User: The target is a DUF2288 domain-containing protein from Thioalkalivibrio.

Target sequence: MSEPSDLPVEPPADPEAEIPIEEEAGPIRWSELMPHFARGVVIRVAPELDLIEVARAFRDDATHEVSAWLTSGQVARASDEDARRWTEADPVFTAIVAAPWVLAQERTTAH

Starting nanobody, numbered sequentially along the chain: QVQLVESGGGLVQAGGSLRLSCAASGSFFGIYDMGWYRQAPGKQRELVAVITYNGRTNYADSVEGRSTISSDNAKNTVYLQLSSLKPEDTAVYYCNAFIALSPSGAGDLDYWGQGTQVTVSS

Model: All structures and binding outcomes here are computed predictions, not assay measurements.

User: What does G26D+N54Y do to the starting nanobody?

Model: It is predicted to be damaging. In the baseline, the binder's Gly26 in CDR1 grazes the target's Asp61 and Thr63, while Asn54 in CDR2 has no consistent contact. The mutant cannot be placed reliably. An aspartate might repel Asp61, but either replacement could be responsible.

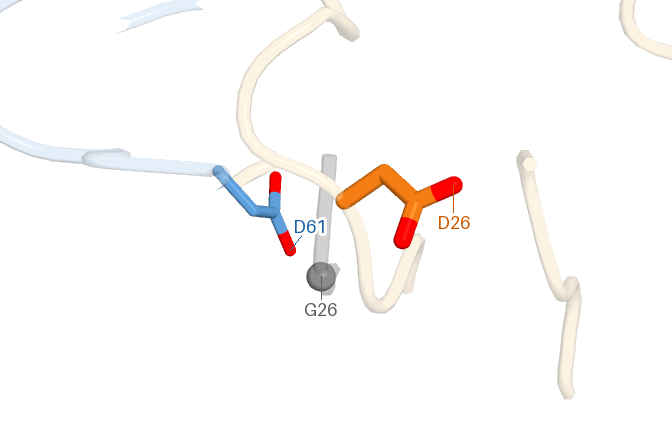
G26D beside the target's Asp61, with the old side chain gray, the new one orange and target residues blue. Only one of the repeated predictions is pictured each time, with dashes for its possible hydrogen bonds; some don't hold up in repeat predictions, and the text doesn't count them.

User: What about F28S+Y32N, both in CDR1?

Model: This pair is predicted to be severely damaging. The binder's Phe28 rests against the target's Phe58, Asp61, Thr63 and Val66, and Tyr32 lies against target Trp101. No dependable pose emerges for the mutant, plausibly because small polar side chains cannot cover the same surface as the rings.

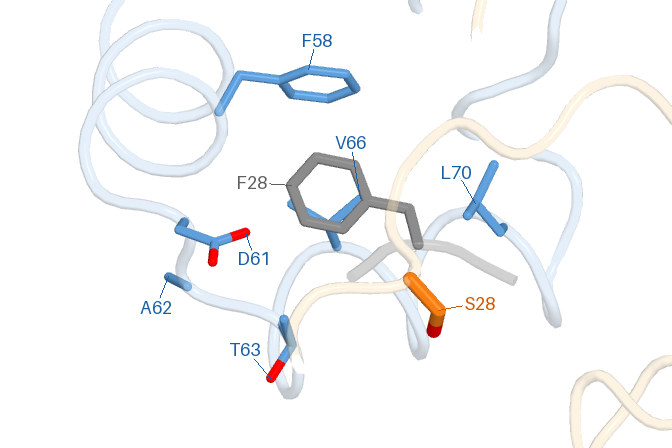
F28S, laid onto the earlier pose, near target Phe58, Asp61, Thr63 and Val66.

User: And I31Y?

Model: On its own, it is predicted to be very damaging. The binder's Ile31 nestles among the target's Ile43, Phe58, Leu70 and Trp101, and its backbone hydrogen-bonds to Arg77. With tyrosine the pose is uncertain. This hydrophobic pocket probably has little room for a long ring ending in a hydroxyl.

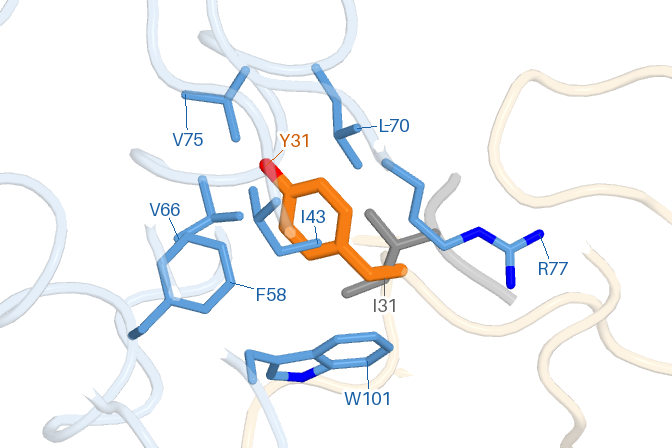
I31Y among target Ile43, Phe58, Leu70, Arg77 and Trp101.

User: How does N54L+I99L fare?

Model: The prediction is that it is damaging. Binder Asn54 has no regular partner, but Ile99 in CDR3 presses against the target's Gly40, Arg77 and Trp101. Leucine branches differently and may fit less well there, though without a reliable pose the two replacements cannot be separated.

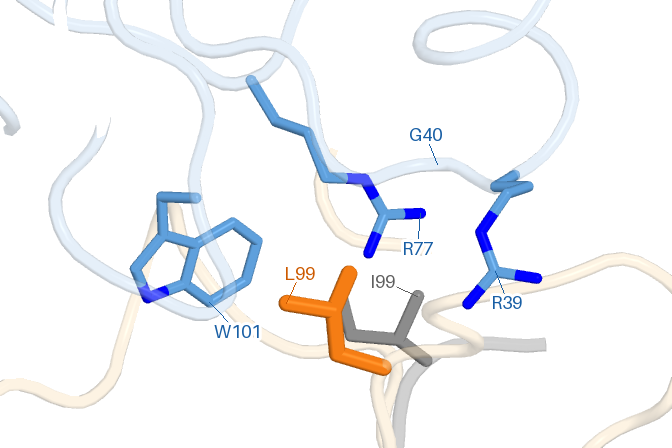
I99L, laid onto the earlier pose, near target Gly40, Arg77 and Trp101.

User: What happens with F28S+R56K?

Model: It is predicted to be damaging, and its placement is unclear. The binder's Arg56 in CDR2 makes no lasting contact, and lysine keeps its charge. Removing the Phe28 ring from target Phe58 and Val66 seems the likelier cause.

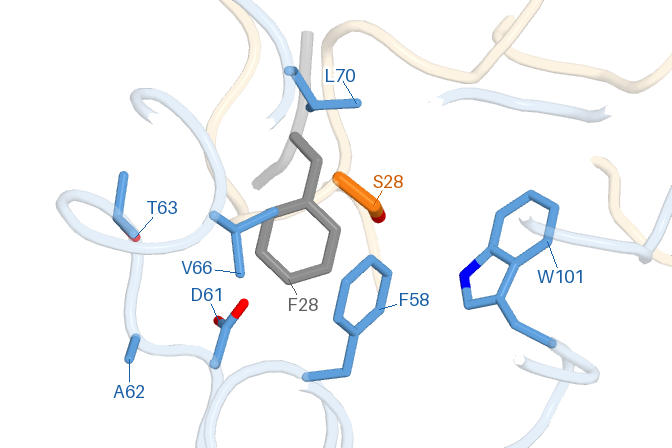
F28S near target Phe58, Asp61, Thr63 and Val66.

User: And R56G+I99Q?

Model: Together they are predicted to be damaging. The binder loses an arginine with no stable partner, and polar glutamine replaces the isoleucine lying against target Gly40, Arg77 and Trp101. That may spoil the nonpolar fit, but no trustworthy pose is available to show it.

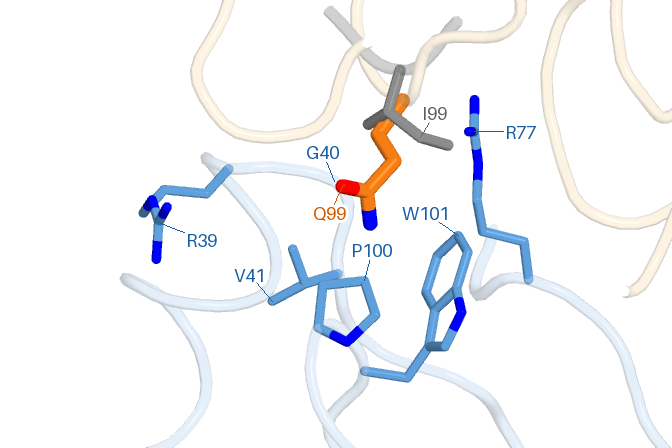
I99Q near target Gly40, Arg77 and Trp101.

User: What comes of G30Y+S102I?

Model: A damaging effect is predicted. The binder's Gly30 in CDR1 only brushes target Leu70, and Ser102 in CDR3 has no persistent contact. The mutant finds no convincing pose. Tyrosine might crowd the target's helix or restrict a loop that glycine keeps flexible.

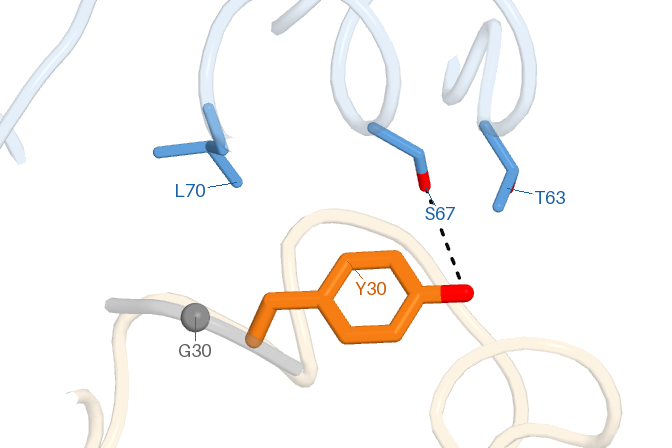
G30Y beside target Thr63, Ser67 and Leu70.

User: What does S102L do?

Model: It is predicted to be tolerated, about level with the baseline. Neither serine nor leucine engages the target consistently, so the added hydrophobic surface seems to go unused. Binder Ile99 also loses its packing against target Arg77. The starting nanobody remains the baseline.

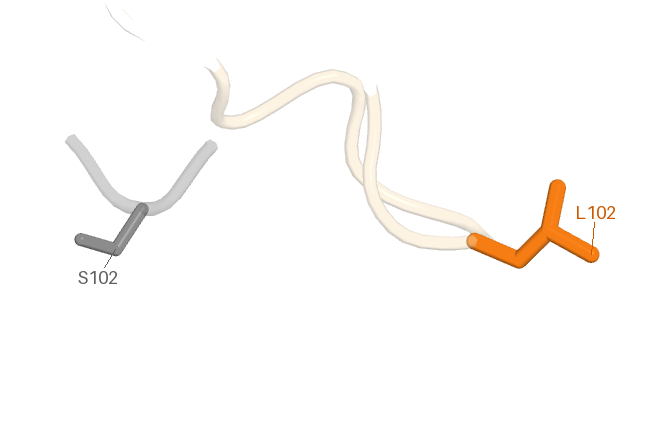
S102L, with the old binder laid onto the new pose and no target residue close enough to draw.

User: And R56G by itself?

Model: This one is predicted to be advantageous, and it becomes the baseline. Neither arginine nor glycine holds a contact with the target, so the contacts do not explain the gain. It does suggest that I99Q is the harmful half of R56G+I99Q.

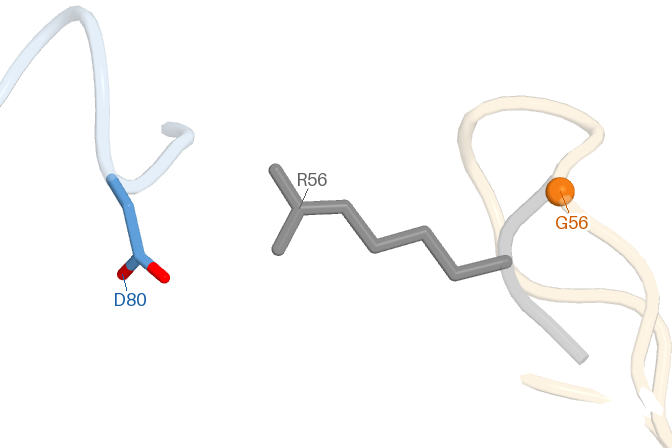
R56G near target Asp80.

User: How does F28R+L101I compare?

Model: It is predicted to be damaging. In this baseline, binder Phe28 sits against target Phe58 and Val66, while binder Leu101 in CDR3 skims the target's Phe37, Ala38, Arg39 and Gly40. The mutant's pose is unresolved. A charge on the hydrophobic patch looks more disruptive than a reshaped side chain at a light contact.

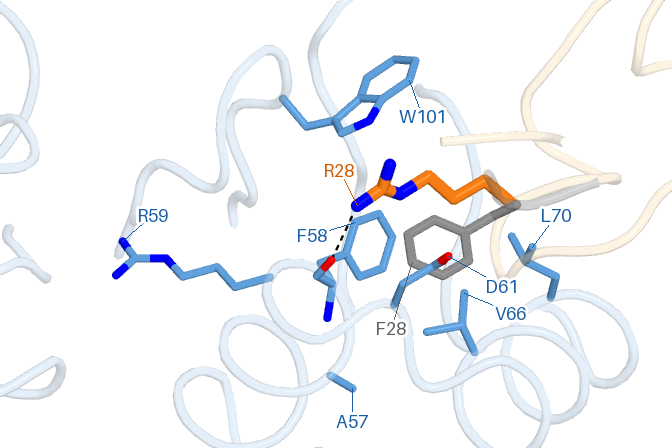
F28R near target Phe58, Asp61, Val66 and Trp101.

User: What if F28R is the only replacement?

Model: Alone, it is predicted to be severely damaging, again without a reliable pose. Arginine at binder position 28 is therefore enough to cause a loss. Target Phe58 and Val66 apparently favor a nonpolar partner, even with acidic Asp61 nearby.

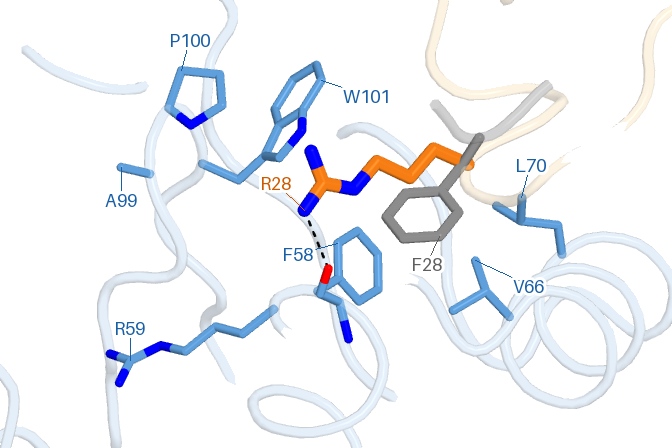
F28R near target Phe58, Arg59, Val66 and Trp101.

User: And F28H+I31Y?

Model: The combination is predicted to be very damaging, and it cannot be positioned with any certainty. Histidine offers target Phe58 and Val66 a smaller, more polar ring, while tyrosine replaces the isoleucine in the pocket beside them. Since I31Y is already harmful alone, this says little about histidine.

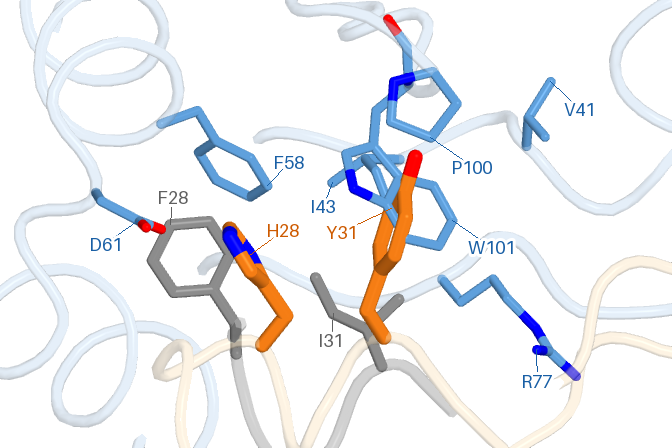
F28H+I31Y, laid onto the earlier pose, near target Ile43, Phe58, Arg77 and Trp101.

User: What about I31L+A100W?

Model: It is predicted to be advantageous, so both replacements join R56G in the baseline. Like isoleucine, the binder's Leu31 fits among target Ile43, Phe58, Leu70 and Trp101 and keeps the backbone hydrogen bond to Arg77. In CDR3, Trp100 lightly touches target Arg77, where alanine has no consistent contact. A better pocket fit or that extra touch could account for the gain.

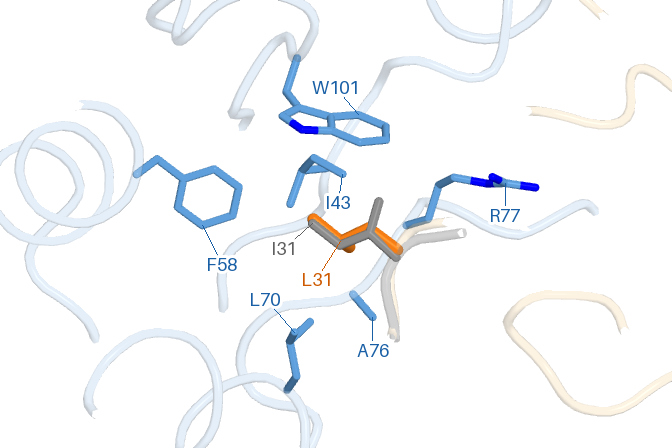
I31L among target Ile43, Phe58, Leu70, Arg77 and Trp101.

User: How does Y53F+I99A do?

Model: The predicted effect is severely damaging. The binder's Tyr53 in CDR2 leans on target Arg77 and hydrogen-bonds to the backbone of Arg77 and Ala78. Phenylalanine keeps the packing but, lacking the hydroxyl, loses those bonds. Meanwhile Ala99 only grazes target Gly40, Arg77 and Trp101, where isoleucine packs closely. Either loss could matter.

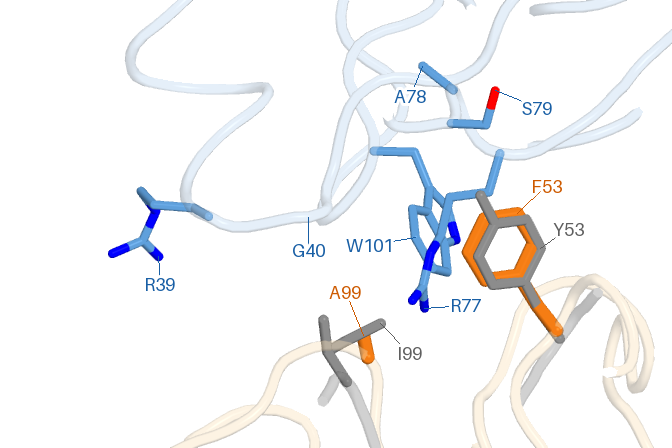
Y53F+I99A near target Gly40, Arg77, Ala78 and Trp101.

User: And F29I+Y53F?

Model: This mutant is predicted to be strongly advantageous and becomes the baseline. Binder Phe53 again gives up the hydrogen bonds, but now lies against target Ser79 as well as Arg77. Position 29 in CDR1 has no steady partner before or after.

Elsewhere, the binder's Gly26 gains a backbone hydrogen bond to target Asp61 as Ser27 loses its bond to that residue. Binder Phe28 gains packing on target Thr63, and framework Asn73 on target Ser67. Ile29 may reshape CDR1, though neither replacement can take the credit alone. The hydroxyl at 53 appears dispensable here, which points to I99A as the problem in Y53F+I99A.

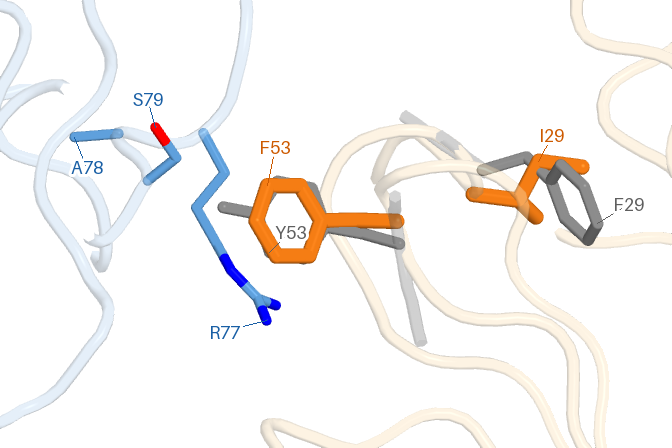
F29I+Y53F, with target Arg77, Ala78 and Ser79.

User: What does F53Y+F98V do?

Model: It is predicted to be very damaging, so the baseline stays. Binder Tyr53 packs against target Arg77, but loses Ser79 and does not recover the hydrogen bonds. In CDR3, Val98 loses the faint contact that Phe98 makes with Arg77. The binder also loses the Asp33 salt bridge to Arg77 and the packing of Leu31 on target Leu70. Phe98 may support the surrounding loops, but its role cannot be separated from the change at 53.

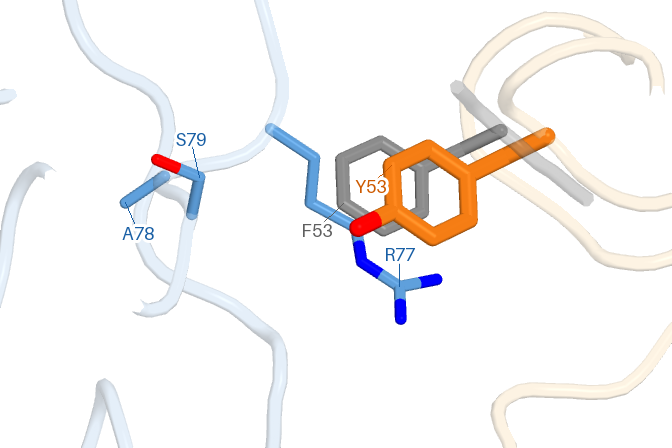
F53Y beside target Arg77, Ala78 and Ser79.

User: Which design is best overall, and what does this target want from a binder?

Model: The best carries F29I+I31L+Y53F+R56G+A100W. It is predicted to be far better than the start, and its modelled interface is well defined.

Final sequence: QVQLVESGGGLVQAGGSLRLSCAASGSFIGLYDMGWYRQAPGKQRELVAVITFNGGTNYADSVEGRSTISSDNAKNTVYLQLSSLKPEDTAVYYCNAFIWLSPSGAGDLDYWGQGTQVTVSS

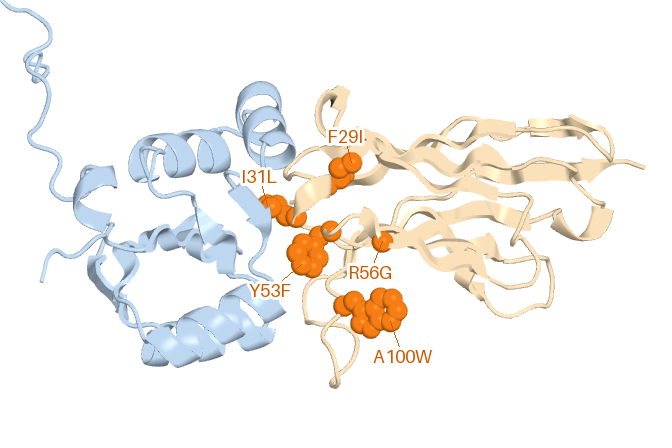
The final complex, with the target pale blue, the binder pale orange and side chains that differ from the start as orange spheres.

The predictions favor a hydrophobic CDR1 anchor: phenylalanine at binder position 28 against target Phe58 and Val66, and leucine or isoleucine at 31 in the pocket formed by Ile43, Phe58, Leu70 and Trp101.

The target's Arg77 is the other focus. It forms a salt bridge with binder Asp33, hydrogen-bonds to the backbone at 31, and packs against an aromatic ring at 53 and Ile99. At the edges, binder Gly26 bonds to target Asp61, Tyr32 and Leu109 rest on target Trp101, and Leu101 meets target Arg39. The favored design also has Ile29, Gly56 and Trp100, which contribute little direct contact; only Gly56 shows a predicted benefit in isolation.

The clearest things to avoid are arginine at 28 and tyrosine at 31. On weaker evidence from paired replacements, the predictions also disfavor serine at 28, leucine, glutamine or alanine at 99, and replacing Gly26, Gly30 or Phe98.